Nanobody recognition of a helical surface on an AAA lid domain

A helical surface that mixes nonpolar and charged side chains poses a chemical problem: a binder must exclude water from the former without leaving the latter buried and unpaired. The target here was a ChlI/MoxR AAA lid domain-containing protein from the TACK group, possibly a single domain of it, and the binder was a 118-residue nanobody. Binding was never measured; every structure and outcome below was predicted by computation.

Target sequence: MKKYIVEIVNKIRSMKEIRIGPGPRASIWLYKGSRALAFIEGRGYVIPDDVKKIALLAIPHRFKLKPEVDIEPIEIVRKALEEVEVPKL

Starting nanobody: QVQLQESGGGLVQAGGSLRLSCAASGYEDSFDVDGWYRQAPGKEREFVAAIFFEGLTRYADSVKGRFTISRDNAKNTVYLQMNSLKPEDTAVYYCAAMDLSEGDYAYWGQGTQVTVSS

Computed backbone of the complex, before any changes:
């Protein structure tokens, strides 16, 4: 799951719409947040859906778009999630 | 050795309020996640509220707008403010804490009874 988290953050950093990409803490937040969500749901393991939920919640606040971009930050996160390969369980 | 101790439970009439406390001892750092769970007789334990690193919060739909989780890091204590209580909130309330630095450890308190009469 750590590789998937890093790929999501790097995907967002690489997108043409991005002026300032997510900082180094974004991966830590996805990692800790997805583990916390799994715990809350009574699981001892993280699934890709946990990572996606935390990404949509936390990551739109962690980057800046270029001024000419009229896309909502959450849609940037959705696009990155669609383009990164989801790991098999 | 890490110990969590709940307090503040009791009997309250519907519409009333209670504040639960969870004091942690035997742990030098703050936890990554603190949470509250509850279990009514004959039911599975259910999630109530959690406070994440940097103050992010999450609530069960059944308690949103009525319950507030907060943390006092100086006292290493987590609070659950419960307002507008209903008979269906009657349960044993457990606090839980996670340190995600080295693994998925969870620590649990022994529980405190909350009883809401109609």
């Amino acid at each position: 799951m750590k590789k998937y988290i890093v790929e999501i953050v790097n995907k967002i950093r690489s997108m043409k719409e991005i002026r300032i990409g997510p900082g180094p803490r974004a991966s830590i937040w996805l990692y800790k947040g997805s583990r916390a969500l799994a715990f809350i749901e009574g699981r001892g393991y993280v699934i890709p859906d946990d990572v996606k939920k935390i990404a949509l919640l936390a990551i739109p606040h962690r980057f800046k778009l270029k001024p000419e971009v009229d896309i909502e930050p959450i849609e940037i996160v959705r696009k990155a999630l669609e383009e990164v390969e989801v790991p098999k369980l | 050795q890490v110990q969590l101790q709940e307090s503040g439970g009791g009997l309250v009439q519907a519409g009333g309020s209670l504040r639960l406390s969870c004091a942690a001892s035997g742990y030098e750092d703050s936890f990554d996640v603190d949470g509250w769970y509850r279990q009514a007789p004959g039911k599975e334990r259910e999630f109530v509220a959690a406070i994440f690193f940097e103050g992010l919060t999450r609530y069960a739909d059944s308690v949103k707008g009525r319950f507030t989780i907060s943390r006092d890091n100086a006292k290493n204590t987590v609070y659950l403010q419960m307002n507008s209580l209903k008979p269906e909130d009657t349960a044993v309330y457990y606090c839980a804490a996670m340190d995600l630095s080295e693994g998925d450890y969870a620590y649990w308190g022994q529980g405190t009874q909350v009883t809401v009469s109609s």

Residues were numbered sequentially along each chain, not by an antibody scheme. Each candidate was compared with the parent, the best design up to that point. The first parent was the starting nanobody, which could not be placed reliably on the target.

1. Valine in place of Phe53 (CDR2), isoleucine in place of Met98 and proline in place of Asp104 (both CDR3) left predicted binding essentially unchanged. The binding mode remained uncertain, and the parent was kept.

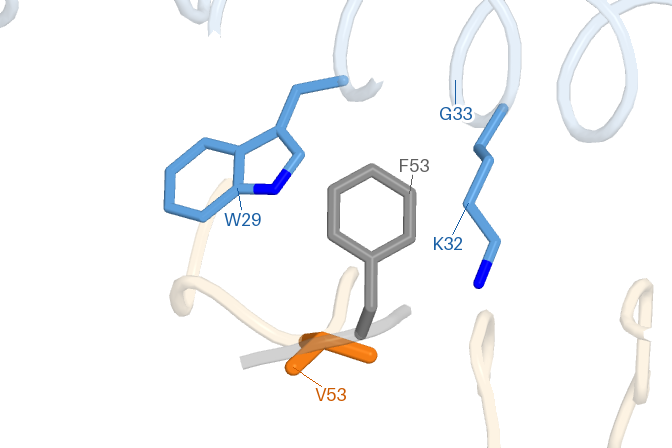
Valine in place of Phe53 near target Trp29, Lys32 and Gly33, with the old side chain gray, the new one orange and target residues blue. Each close-up shows one of several predicted models, with close polar atoms joined by dashes; the discussion ignores those that don't recur across predictions.

2. With aspartate in place of Phe53 and, in CDR3, lysine in place of Leu100, glutamine in place of Gly103 and tyrosine in place of Asp104, computed binding went down. Two nonpolar side chains had become charged, but no reliable interface was available to explain the decline.

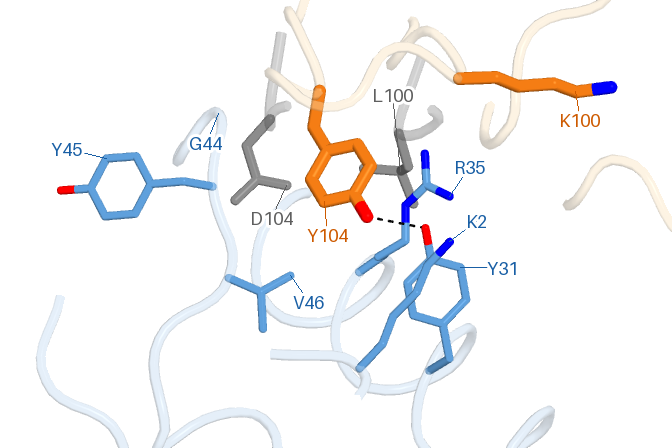
Tyrosine in place of Asp104 and lysine in place of Leu100 near target Tyr31, Arg35 and Tyr45, with the parent overlaid on the new pose.

3. The next candidate carried isoleucine in place of Val33 (CDR1), methionine in place of Phe53 and phenylalanine in place of Leu100. Predicted binding stayed about level. These exchanges among nonpolar residues did not settle the pose and were dropped.

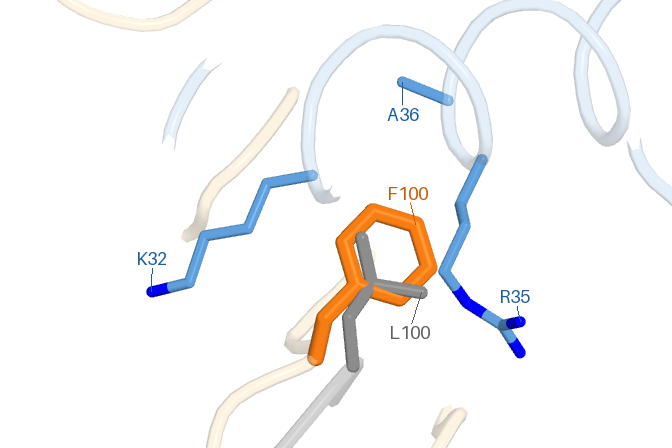
Phenylalanine in place of Leu100 near target Lys32, Arg35 and Ala36.

4. Serine in place of Arg58 (CDR2), with glutamine in place of Met98, asparagine in place of Gly103 and glycine in place of Ala106 (all CDR3), was predicted to weaken binding. No contacts could be trusted to show why.

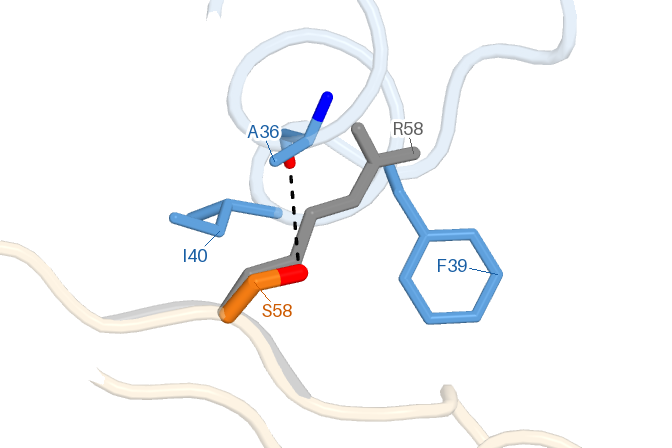
Serine in place of Arg58 near target Ala36, Phe39 and Ile40, with the parent overlaid on the new pose.

5. Glycine in place of Asp32 (CDR1), proline in place of Asp104 and threonine in place of Ala106 made little difference to computed binding. Removing two negative charges in this combination left the orientation unresolved, and the parent stood.

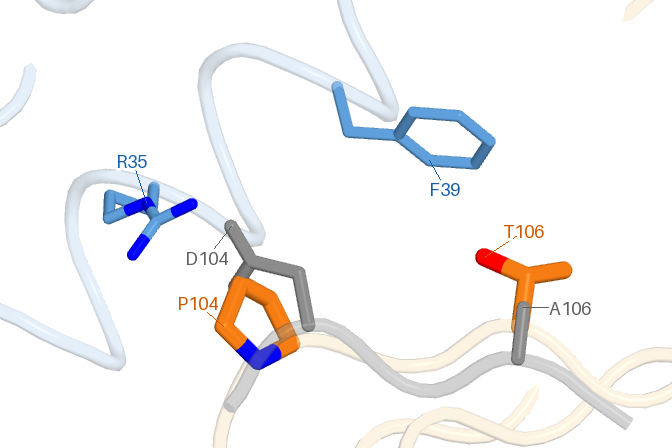
Proline in place of Asp104 and threonine in place of Ala106 near target Arg35 and Phe39, with the parent overlaid on the new pose.

6. With asparagine in place of Phe52 and arginine in place of Phe53, predicted binding was reduced. Two adjacent CDR2 rings had given way to polar groups, again without a dependable pose.

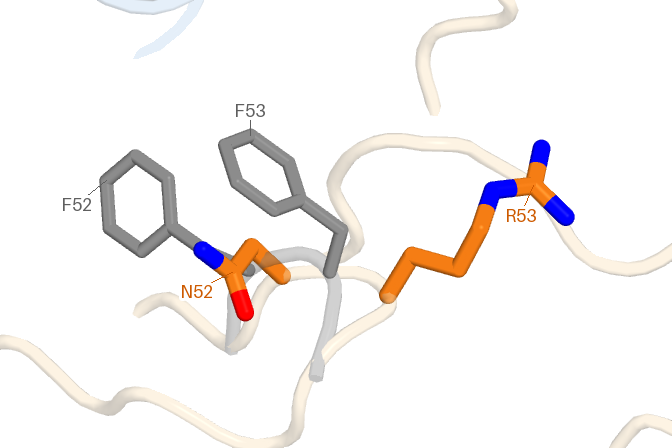
Asparagine in place of Phe52 and arginine in place of Phe53, with the parent overlaid on the new pose and no target residue close enough to draw.

7. Leucine in place of Phe52, valine in place of Leu56 and tyrosine in place of Arg58, all in CDR2, sent computed binding sharply up. A defined interface emerged. Tyr58 lay against target Leu37 and Ile40 and hydrogen-bonded to Glu41, its ring suiting the nonpolar pair and its hydroxyl the neighboring carboxylate. Val56 rested on target Leu57 and Ala58, while Leu52 grazed target Gly33, Ala36 and Ile54. The mutations shared the credit, and this candidate became the parent.

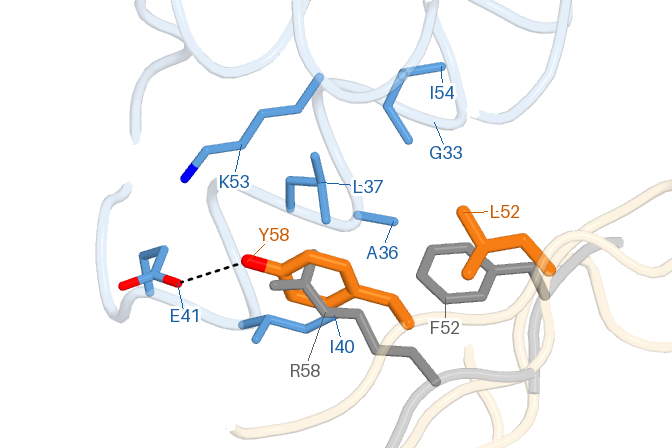
Tyrosine in place of Arg58 and leucine in place of Phe52 near target Ala36, Leu37, Ile40 and Glu41.

8. Tyrosine in place of Glu54, tyrosine in place of Thr57 and glutamate in place of Tyr58 (all CDR2), plus glutamine in place of Leu100, reduced predicted binding. The pose became uncertain again. In the parent, Glu54 had formed a salt bridge with target Arg62, and Leu100 had contacted target Arg35 and Ala36. Glutamate at 58 may also have been repelled by target Glu41.

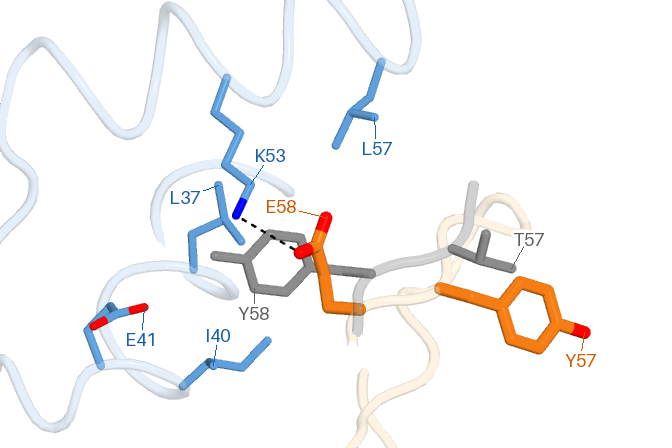
Glutamate in place of Tyr58 and tyrosine in place of Thr57 near target Leu37, Ile40, Glu41 and Leu57.

9. Isoleucine in place of Met98 and proline in place of Asp104 were together predicted to strengthen binding. Ile98 packed against target Phe39, as methionine had, and Pro104 joined it there, giving up the aspartate's salt bridge to target Arg35. Binder Asp32 and Glu54 stopped packing against target Lys32 and Arg62, respectively. Covering the ring apparently outweighed these losses. Both mutations had appeared in the first candidate without benefit, so their value may have depended on the remodelled CDR2. They were carried forward.

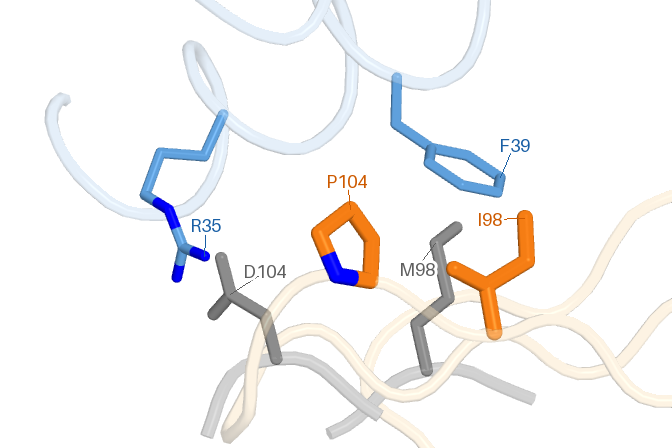
Isoleucine in place of Met98 and proline in place of Asp104 near target Arg35 and Phe39.

10. With isoleucine in place of Asp34 (CDR1), valine in place of Phe53, alanine in place of Glu54 and leucine in place of Thr57, predicted binding was greatly improved. Val53 kept the contact with target Trp29, trading Gly33 and Ala58 for Lys32. Ala54 also stayed on Trp29 and made a backbone hydrogen bond to target Arg62. Ile34 had no stable contact, and binder Leu57, like the threonine, only brushed target Leu57. Binder Val33, Leu52 and Leu100 gained packing on target Ile40, Ala36 and Phe39, respectively, although Ala106 left Phe39. Smaller side chains at 53 and 54 perhaps allowed closer seating. All four mutations entered the parent.

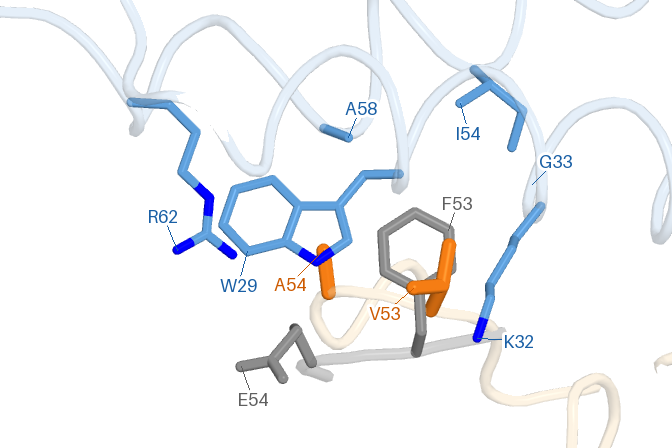
Valine in place of Phe53 and alanine in place of Glu54 near target Trp29, Lys32 and Arg62.

11. Computed binding went down steeply with phenylalanine in place of Leu57, valine in place of Ile98, valine in place of Leu100 and lysine in place of Pro104. Val98 still met target Phe39, but the shorter Val100 retained only Arg35. Phe57 found no lasting partner, and Lys104 merely skimmed target Gly44. Binder Val33 and Leu52 lost their packing on target Ile40 and Ala36, which new polar bonds to target Lys32 evidently did not offset.

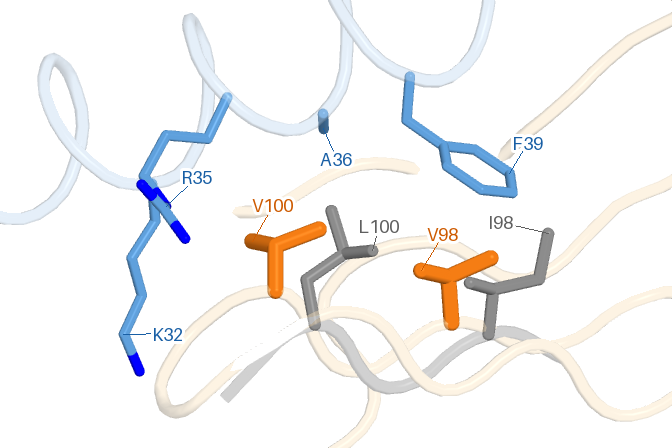
Valine in place of both Leu100 and Ile98 near target Arg35, Ala36 and Phe39.

12. Isoleucine in place of Leu52, phenylalanine in place of Tyr58 and leucine in place of Ile98 were predicted to weaken binding greatly, conservative though they were. Phe58 preserved the ring's packing but lacked the hydroxyl that had bonded to target Glu41. Ile52 no longer reached target Leu37. Leu98 stayed on target Phe39, yet Leu100 lost both that ring and its backbone bond to Arg35, and Val33 left target Ile40, suggesting that the disturbance had spread.

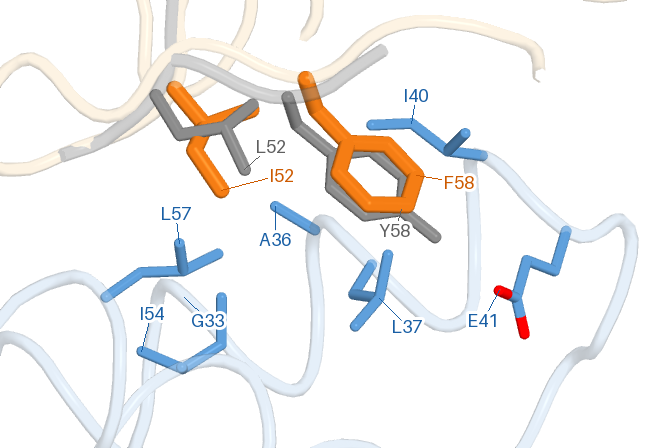
Phenylalanine in place of Tyr58 and isoleucine in place of Leu52 near target Ala36, Leu37, Ile40 and Glu41.

13. With phenylalanine in place of each of Leu52, Tyr58 and Leu100, and alanine in place of Leu57, predicted binding was severely reduced. No reliable pose remained. Added bulk at 52 and the missing hydroxyl at 58 were plausible causes, but neither was isolated.

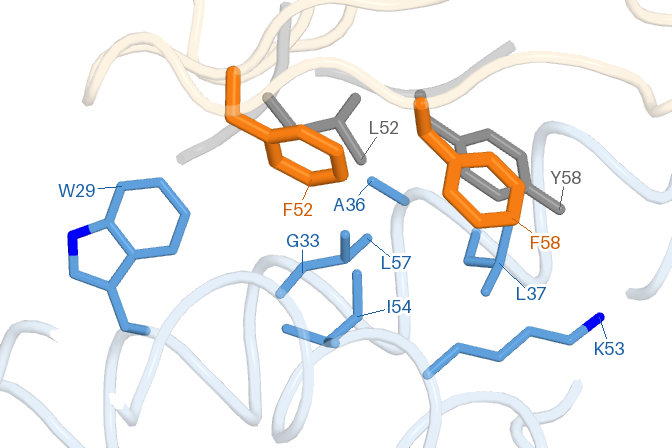
Phenylalanine in place of both Tyr58 and Leu52 near target Gly33, Ala36, Leu37 and Ile54.

14. Valine in place of Leu52, alanine in place of Ile98 and tryptophan in place of Leu100 drove computed binding far down. Val52 touched target Gly33 and Ala36 but not Leu37. Ala98 offered target Phe39 less surface, and Trp100, despite packing on Arg35, Ala36 and Phe39, lacked the backbone hydrogen bond. The larger ring apparently did not compensate.

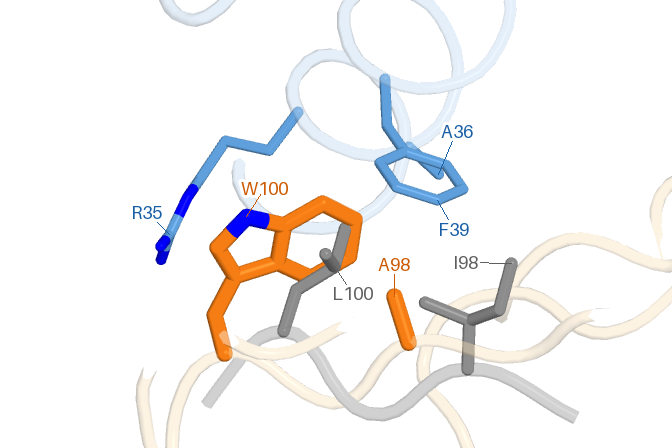
Tryptophan in place of Leu100 and alanine in place of Ile98 near target Arg35, Ala36 and Phe39.

15. Alanine in place of Val33 and isoleucine in place of Val56, with lysine in place of Asp99 and arginine in place of Ser101 (both CDR3), lowered predicted binding. Ile56 added a contact with target Ile54, but Ala33 lost valine's hold on target Ala36 and Ile40. Leu52 and Leu100 also slipped off target Ala36 and Phe39, respectively. Neither new positive charge found a steady partner.

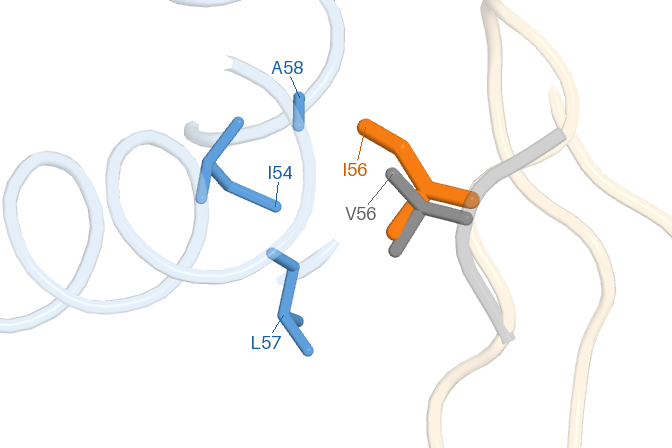
Isoleucine in place of Val56 near target Ile54, Leu57 and Ala58.

16. With leucine in place of Ala54 and arginine in place of Ile98, computed binding went down markedly. Leu54 packed against target Trp29 and Arg62 but forfeited the backbone hydrogen bond. Arg98 still contacted target Phe39, though its charge probably suited this nonpolar spot poorly. Val33 and Ala106 gained contact with that ring, while Leu100 lost it and Val56 left target Ala58.

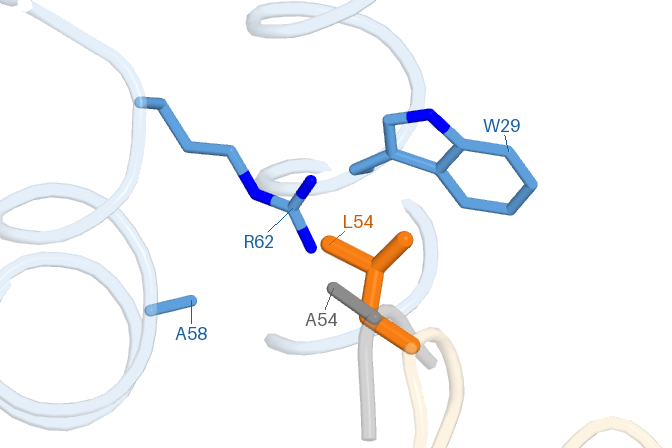
Leucine in place of Ala54 near target Trp29, Ala58 and Arg62.

The tenth candidate was the best overall, combining the mutations of candidates 7, 9 and 10. Its interface was confidently modelled, and its predicted binding far exceeded that of the starting nanobody.

Final nanobody: QVQLQESGGGLVQAGGSLRLSCAASGYEDSFDVIGWYRQAPGKEREFVAAILVAGVLYYADSVKGRFTISRDNAKNTVYLQMNSLKPEDTAVYYCAAIDLSEGPYAYWGQGTQVTVSS

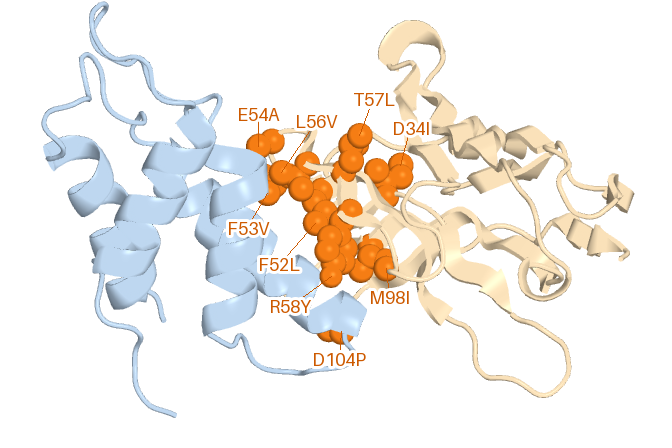
The final complex, with the target pale blue, the binder pale orange and side chains that differ from the start as orange spheres.

The predictions favored nonpolar coverage of the target's helices, secured by hydrogen bonds. Binder Tyr58 supplied a ring for target Leu37 and Ile40 and a hydroxyl for Glu41. Binder Leu52 spanned target Ala36 and Leu37, while Val33 and framework Phe47 helped cover target Ile40. Compact side chains suited binder positions 53, 54 and 56, with Val53 and Ala54 on target Trp29 and Val56 on target Leu57 and Ala58. Binder Ile98 and Leu100 covered target Phe39, and the backbones of Ala54 and Leu100 engaged target Arg62 and Arg35, respectively.

Because mutations always came in groups, these preferences remained inferences. The predictions disfavored removing the hydroxyl at binder position 58, replacing leucine at 52 or 100, shrinking 33, enlarging 54 and placing a charge at 98. They also discouraged trading nonpolar packing for a salt bridge to target Lys32, which appeared repeatedly in candidates with weaker computed binding.